The target is a DUF1659 domain-containing protein from Clostridia, or possibly one domain of it: MAVTKSIQTTSLSIEVQKSVDKSGDPIYAKKTFSNVKTDAAPENIYDVAEAIKGVLDSKTRDCFINESSSLVTA

The starting binder is a nanobody of 118 residues: QVQLQESGGGLVQAGGSLRLSCAASGTSDDFVLMGWYRQAPGKERELVAGILDTGGTNYADSVKSRFTISRDNAKNTVYLQMNSLKPEDTAVYYCAAFSFGSDDLHYWGQGTQVTVSS

Predicted starting complex, target first:
Amino acid sequence: MAVTKSIQTTSLSIEVQKSVDKSGDPIYAKKTFSNVKTDAAPENIYDVAEAIKGVLDSKTRDCFINESSSLVTA
Amino acid sequence: QVQLQESGGGLVQAGGSLRLSCAASGTSDDFVLMGWYRQAPGKERELVAGILDTGGTNYADSVKSRFTISRDNAKNTVYLQMNSLKPEDTAVYYCAAFSFGSDDLHYWGQGTQVTVSS
């Protein structure tokens, strides 16, 4: 019996600077955007993330795709 | 199919105002981000103003206090009010829309010319 993962939800997180520490190094927090189409290509998600970064009024760092999958049998 | 239609461009004297509109059709999806970009001859396309579905906005430094972006989510339309226009604002202005819920995640209009004469 084959078991596969089926992506149920996808979201995008962008690290956004919230403050600096005592050494002057930035501290980041994640800003999360829900309801990303589950079969969207990573390149297309990246392009939207870059556009969103351009509108955010804070410095940004890494982007993450968050996926939640169910286990299903074939 | 999603189409973005810009309107409101044209020729205006320095110090004048224009209001650009961009209506999206062909989709029921909401856009996470709508915005205006511009490109002058020989220059790279630059963000002029953007607005998130949550209402957050950002502006290029060169247009702050003079331009105002807004959106009407019921009409899937974004607006750019451009006041105190300068010759340096002369460019083709492109509407852009970004959605996570469609097959294509980003859409661009064909552009509208804004020309500011001295």

The site combines a helical stretch of the target, from Asn44 to Val55, with strand residues Leu12, Lys31 and Phe33 and loop residues including Val36, Lys37, Leu56 and Asp57. Numbering is sequential along each chain, with no antibody scheme. All structures and binding effects here come from computation, not measurement.

Each trial edits the baseline, the best design so far. Edited residues always belong to the binder, and the residues they touch belong to the target.

## Trial 1: positions 33 and 52

Leu33, in CDR1, packs against the target's Ala51, Ile52 and Val55; Leu52, in CDR2, grazes Ile52, Val55 and Leu56. Would Leu33→Tyr/Leu52→Pro make the binder better?

Probably not; it looks far worse, and no reliable pose emerges. Tyrosine may crowd the helix, or proline may distort CDR2.

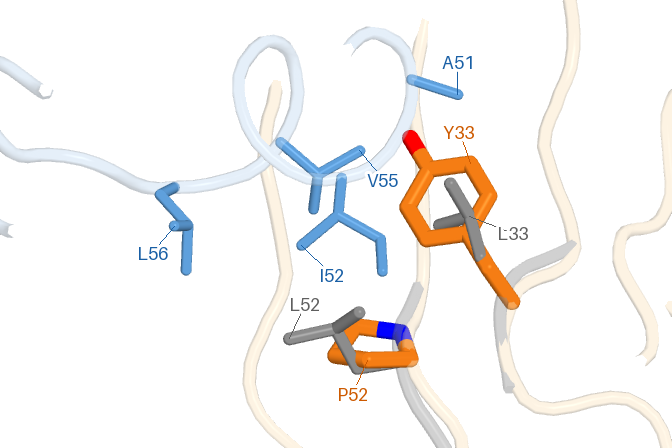
Leu33→Tyr/Leu52→Pro laid onto the baseline's pose near target Ala51, Ile52 and Val55, with old side chains gray, new ones orange and target residues blue. Each close-up shows one of several predicted models, with close polar atoms joined by dashes; the text follows the consensus of the predictions, so the two can differ.

## Trial 2: positions 100, 103 and 105

In CDR3, Phe100 sits among the target's Leu12, Phe33, Val36, Val48 and Ile52, and its backbone hydrogen-bonds with that of Lys37. Asp103 forms a salt bridge with Lys37, and Leu105 contacts Ala40, Asn44, Ile45 and Val48. Weaker or stronger: the binder with Phe100→Trp/Asp103→His/Leu105→Val?

Neither, by prediction, so the baseline stays. Tryptophan fills the same hydrophobic pocket and reaches Ile45, while histidine makes a backbone hydrogen bond to Asn44. Both bonds to Lys37 go, and valine keeps only Asn44 and Val48. Gains and losses may cancel.

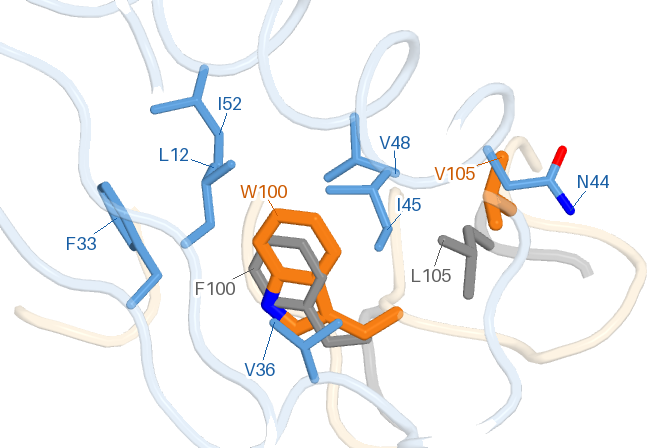
Phe100→Trp and Leu105→Val beside target Phe33, Val36, Ile45 and Val48.

## Trial 3: positions 33 and 98

Leu33 rests on the target helix, as does CDR3's Phe98, at Val48 and Ala51. What does Leu33→Ala/Phe98→Leu do to affinity?

It is predicted to reduce it sharply, leaving no dependable pose. Both side chains shrink, which plausibly leaves the helix poorly covered.

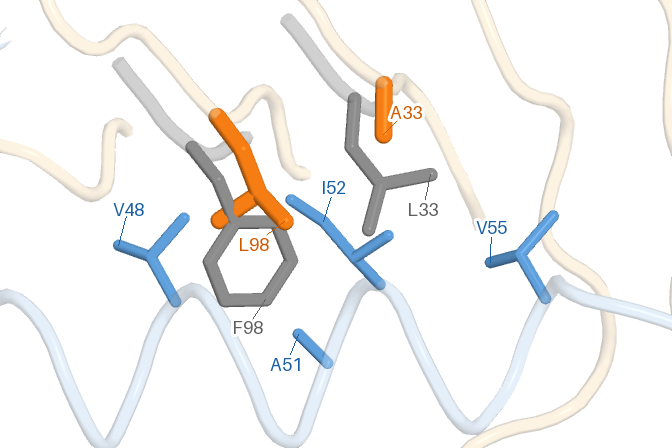
Leu33→Ala/Phe98→Leu facing target Val48, Ala51, Ile52 and Val55.

## Trial 4: positions 52, 58 and 100

Leu52 skims the helix end, Asn58 touches the target's Val55 and hydrogen-bonds to the Gly54 backbone, and Phe100 occupies the pocket. Would Leu52→Phe/Asn58→Glu/Phe100→Glu improve the binder?

Probably not; it looks much worse and cannot be placed with confidence. Burying a charge among hydrophobic side chains is costly, so Glu100 is a natural suspect, though the other edits may contribute.

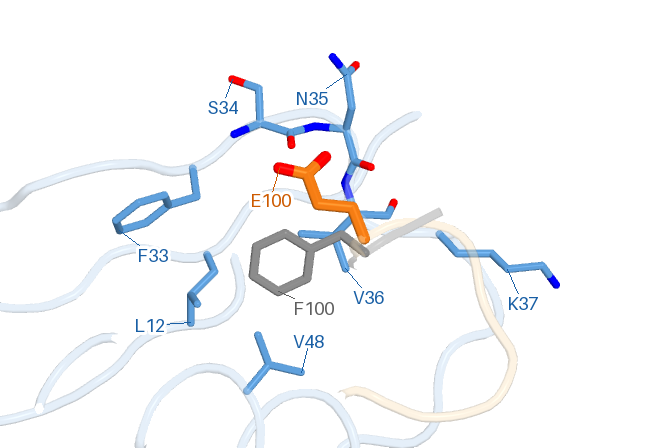
Phe100→Glu laid onto the baseline's pose near target Leu12, Phe33, Val36 and Val48.

## Trial 5: positions 56 and 101

Gly56, in CDR2, just brushes the target's Val55, and Gly101, in CDR3, brushes Asn35. Does Gly56→Phe/Gly101→Ser make binding weaker or stronger?

Stronger, the prediction says, and this becomes the baseline. Phe56 lies against Val55, Leu56 and Asp57, while Ser101 only grazes Asn35 and Lys37. The binder's Leu47, in the framework, now meets Val55, and its Asn58 shifts its hydrogen bond to the Val55 backbone. Better coverage of the helix end may explain the gain, though neither edit is tested alone.

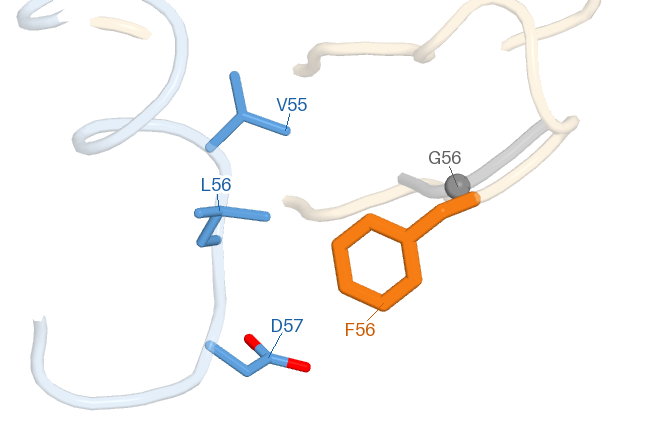
Gly56→Phe beside target Val55, Leu56 and Asp57.

## Trial 6: positions 102 and 106

In CDR3, Ser102 scarcely reaches the target's Lys37, and His106 scarcely reaches Asp47. What happens to affinity with Ser102→Leu/His106→Thr?

Predicted affinity rises, and both edits carry forward. Leu102 still only grazes Lys37, and Thr106 grazes Asp47 and Val48. These contacts do not explain the improvement.

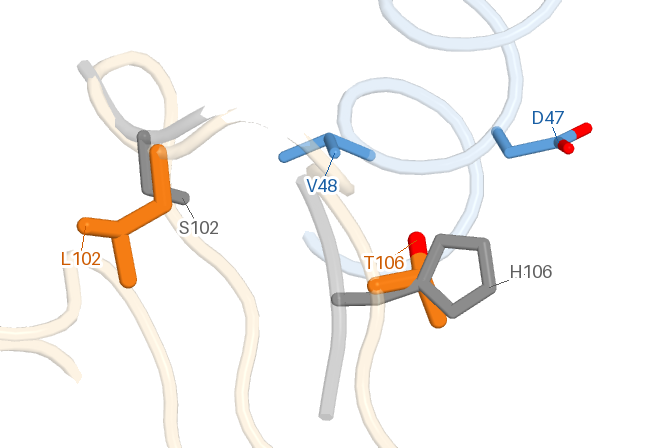
Ser102→Leu/His106→Thr, with target Asp47 and Val48.

## Trial 7: positions 32, 33 and 52

Val32, in CDR1, packs against the target's Phe33 and Ile52. Leu33 covers the helix, and Leu52 lightly touches Val55 and Leu56. Would Val32→Thr/Leu33→Tyr/Leu52→Phe give a better binder?

Probably not; it looks far worse, with no trustworthy pose. Threonine brings a hydroxyl to a nonpolar contact, and the new rings may be too bulky.

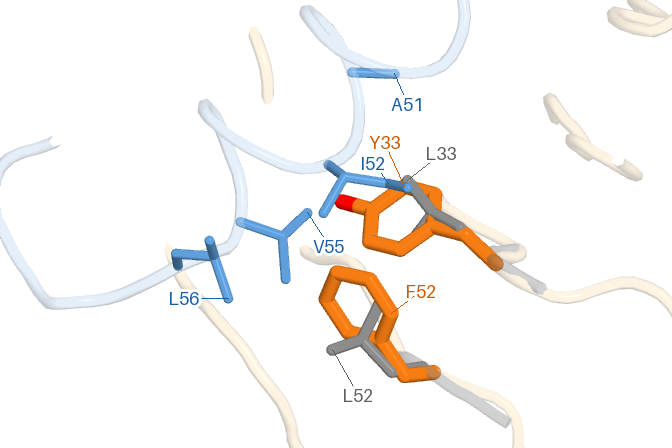
Leu33→Tyr and Leu52→Phe laid onto the baseline's pose near target Ala51, Ile52, Val55 and Leu56.

## Trial 8: positions 50, 56 and 98

Gly50, in CDR2, brushes the target's Val55. Phe56 now rests on Val55 and Asp57, and Phe98 on Val48 and Ala51. Weaker or stronger with Gly50→His/Phe56→Trp/Phe98→Tyr?

Much weaker, by prediction, and the pose is uncertain. Every edit adds bulk, perhaps more than fits against the helix.

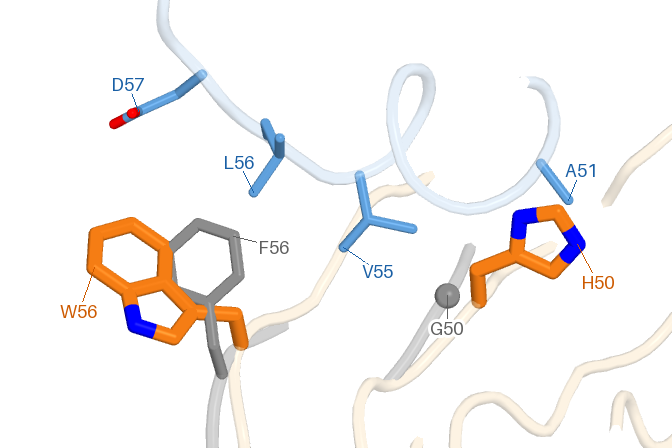
Gly50→His and Phe56→Trp near target Ala51, Val55, Leu56 and Asp57.

## Trial 9: positions 56, 58 and 98

Phe56 and Asn58 both contact the target's Val55, the latter with a backbone hydrogen bond, while Phe98 covers Val48 and Ala51. What does Phe56→Tyr/Asn58→Val/Phe98→Trp do to affinity?

It is predicted to lower it greatly. Tyr56 touches Leu56 and hydrogen-bonds to Asp57, Val58 keeps the Val55 contact without the hydrogen bond, and Trp98 meets the same partners as before. The binder's Asp103 loses its salt bridge. The larger ring at 98 might disturb CDR3, but the cause is not isolated.

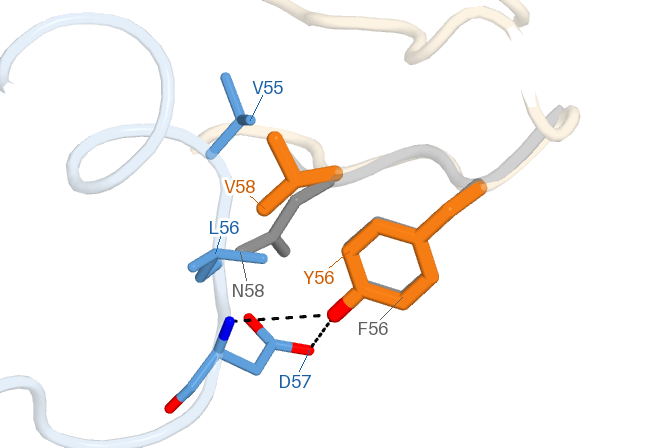
Phe56→Tyr and Asn58→Val beside target Val55, Leu56 and Asp57.

## Trial 10: positions 33, 100 and 101

Leu33 covers the helix, Phe100 fills the pocket, and Ser101 skims the target's Asn35 and Lys37. Would Leu33→His/Phe100→Ser/Ser101→Asp help?

Probably not; it looks far worse, and no convincing pose is found. Polar side chains replace hydrophobic ones at the heart of the interface, likely giving up much of its packing.

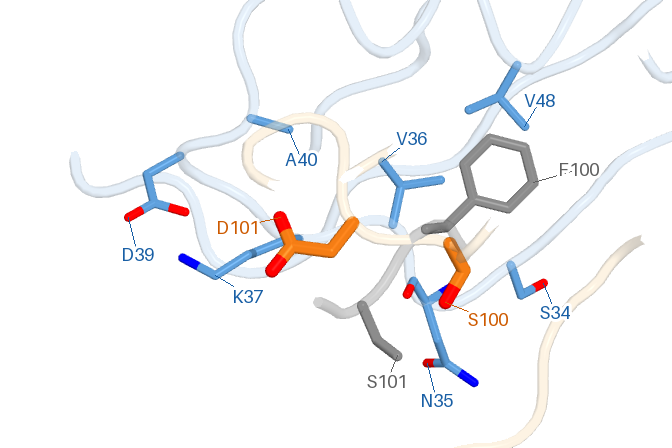
Phe100→Ser and Ser101→Asp laid onto the baseline's pose near target Asn35, Val36, Lys37 and Val48.

## Trial 11: positions 56, 102 and 105

Phe56 contacts the target's Val55 and Asp57, Leu102 grazes Lys37, and Leu105 lies on Asn44, Ile45 and Val48. Is the binder weaker or stronger with Phe56→Ile/Leu102→Phe/Leu105→Val?

Far weaker, according to the prediction. Ile56 only skims Lys31 and Val55, Phe102 skims Lys37 and Asp39, and Val105 loses Ile45. Thinner packing may matter, although Val105 is tolerated alongside the edits of trial 2.

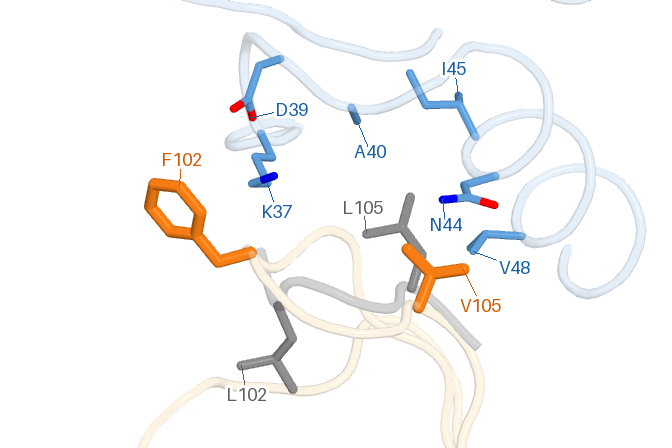
Leu102→Phe and Leu105→Val near target Lys37, Asp39, Asn44, Ile45 and Val48.

## Trial 12: positions 54, 58 and 100

Thr54, in CDR2, has no lasting target contact. Asn58 hydrogen-bonds to the Val55 backbone, and Phe100 sits in the pocket. How does Thr54→Asp/Asn58→Gly/Phe100→Leu affect affinity?

It raises predicted affinity, giving a new baseline. Asp54 forms a salt bridge with the target's Lys31, while Gly58 gives up the hydrogen bond. Leu100 keeps the backbone bond to Lys37 and the pocket contacts except Ile52, which the binder's Leu52 now packs against. The new charge pair plausibly helps, and the pocket appears not to need a ring.

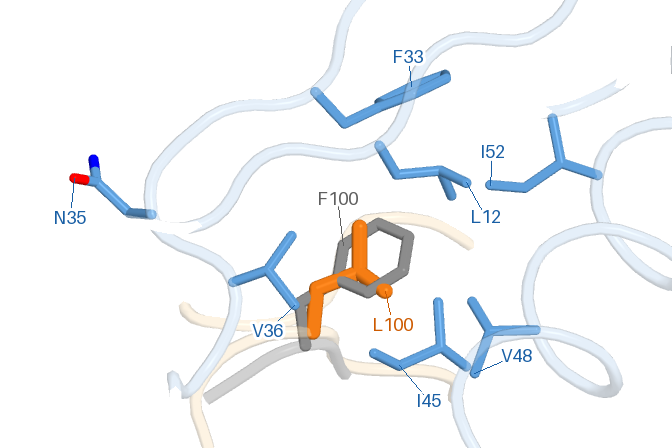
Phe100→Leu among target Leu12, Phe33, Val36 and Val48.

## Trial 13: positions 28, 56 and 57

Ser28, in CDR1, makes no steady contact. Phe56 lies on the target's Val55, Leu56 and Asp57, and Thr57 brushes Val55. Would Ser28→Asp/Phe56→Glu/Thr57→Pro make the binder better?

Probably not; it looks unchanged, and the baseline stays. Asp28 remains clear of the target, Pro57 brushes Val55, and Glu56 grazes Lys31 and Leu56. Attraction to Lys31 might offset the lost ring.

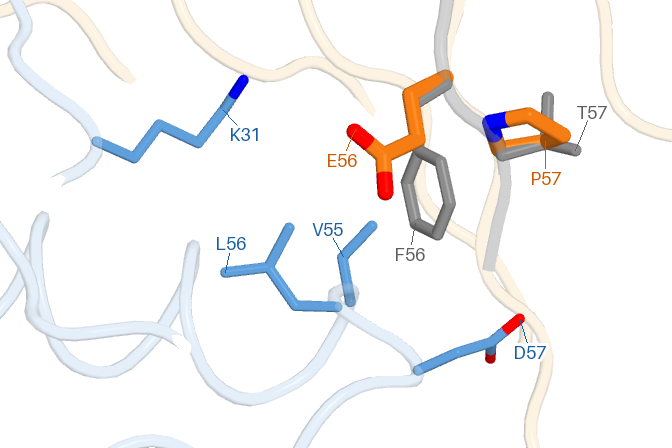
Phe56→Glu and Thr57→Pro near target Lys31, Val55, Leu56 and Asp57.

## Trial 14: positions 33 and 57

Leu33 still packs against the target's Ala51, Ile52 and Val55, and Thr57 skims Val55. Weaker or stronger with Leu33→Ile/Thr57→Asp?

Weaker, by prediction. Each new side chain keeps the old partners, but the binder's Leu47 loses Val55, and its Leu52 trades the target's Ile52 for Val55. Isoleucine's different branching may unsettle its neighbors, or the added charge may be responsible.

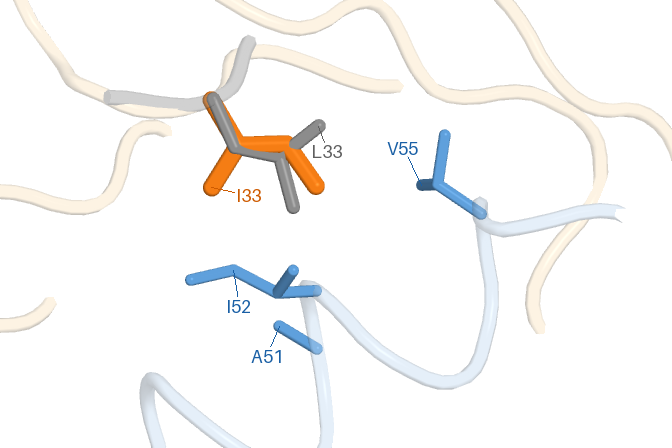
Leu33→Ile against target Ala51, Ile52 and Val55.

## Trial 15: positions 56 and 103

Phe56 covers the target's Val55, Leu56 and Asp57, and Asp103 pairs with Lys37. What does Phe56→Glu/Asp103→Gly do to affinity?

It leaves predicted affinity about the same, so neither edit is kept. Glu56 only brushes those residues and Lys31, and Gly103 cannot form the salt bridge. Neither ring nor bridge seems essential in this baseline.

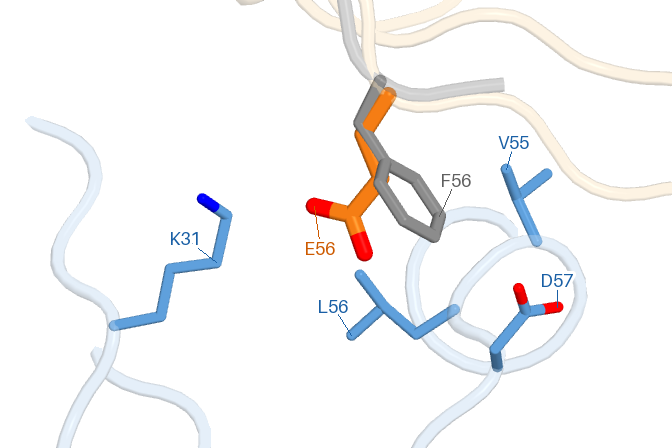
Phe56→Glu near target Lys31, Val55, Leu56 and Asp57.

## Trial 16: positions 28 and 30

Neither Ser28 nor Asp30, both in CDR1, touches the target consistently. Would Ser28→Asp/Asp30→Ile improve the binder?

Probably not; it looks unchanged, and the baseline stands. The new side chains also make no steady contact, which likely explains the indifference.

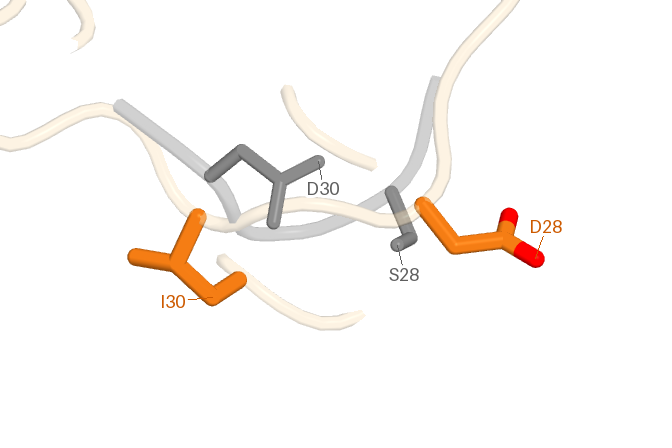
Ser28→Asp/Asp30→Ile, with no target residue close enough to draw.

## Trial 17: positions 52, 58 and 103

Leu52 packs against the target's Ile52, Gly58 grazes Val55, and Asp103 pairs with Lys37. Weaker or stronger: the binder with Leu52→Ile/Gly58→Ser/Asp103→Lys?

Weaker, the prediction says, so the edits are dropped. Ser58 hydrogen-bonds to the Val55 backbone, but the binder's new isoleucine shifts to Val55 and Leu56, and its Val32 also loses the target's Ile52. Lys103 puts a positive charge near Lys37. Lost packing and repulsion could both contribute.

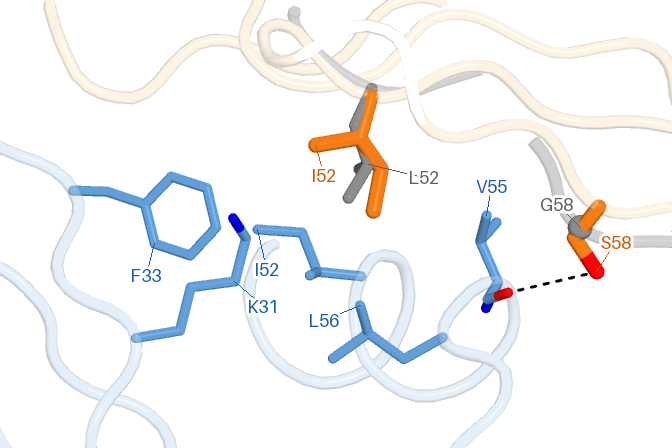
Leu52→Ile and Gly58→Ser near target Phe33, Ile52, Val55 and Leu56.

## What the target wants

The best design is the one from trial 12: QVQLQESGGGLVQAGGSLRLSCAASGTSDDFVLMGWYRQAPGKERELVAGILDDGFTGYADSVKSRFTISRDNAKNTVYLQMNSLKPEDTAVYYCAAFSLSLDDLTYWGQGTQVTVSS

It carries Thr54→Asp/Gly56→Phe/Asn58→Gly/Phe100→Leu/Gly101→Ser/Ser102→Leu/His106→Thr. It is predicted to bind far better than the starting nanobody, with a confidently modelled interface.

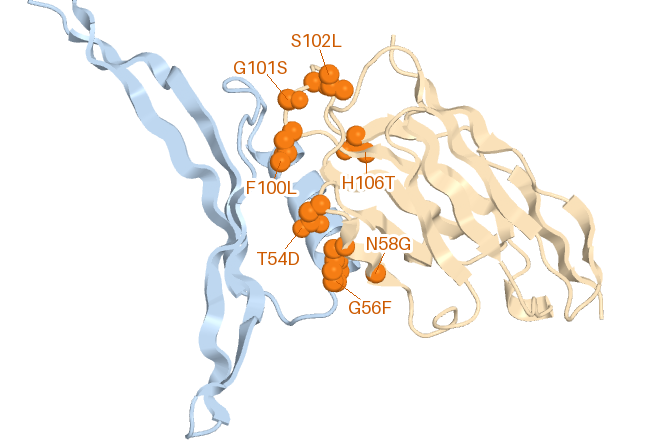
The final complex, with the target pale blue, the binder pale orange and side chains that differ from the start as orange spheres.

The predictions favor a hydrophobic core. Binder position 100 needs a sizable nonpolar side chain for the pocket at target Leu12, Phe33, Val36 and Val48: leucine, phenylalanine and tryptophan all fit. The binder's Val32, Leu33, Leu47, Leu52, Phe98 and Leu105 cover the helix. Leu33, Leu52 and Phe98 look best left alone, since every variant changing them fares worse, though always with other edits present.

At the edges, the predictions favor the binder's Asp54 opposite target Lys31, and Asp103 opposite Lys37, although the latter is dispensable. Phenylalanine suits binder position 56, where glutamate is also tolerated in the final design, and position 58 needs no hydrogen bond. They argue against polar or charged side chains at 33 and 100, added bulk against the helix, and a lysine facing the target's Lys37.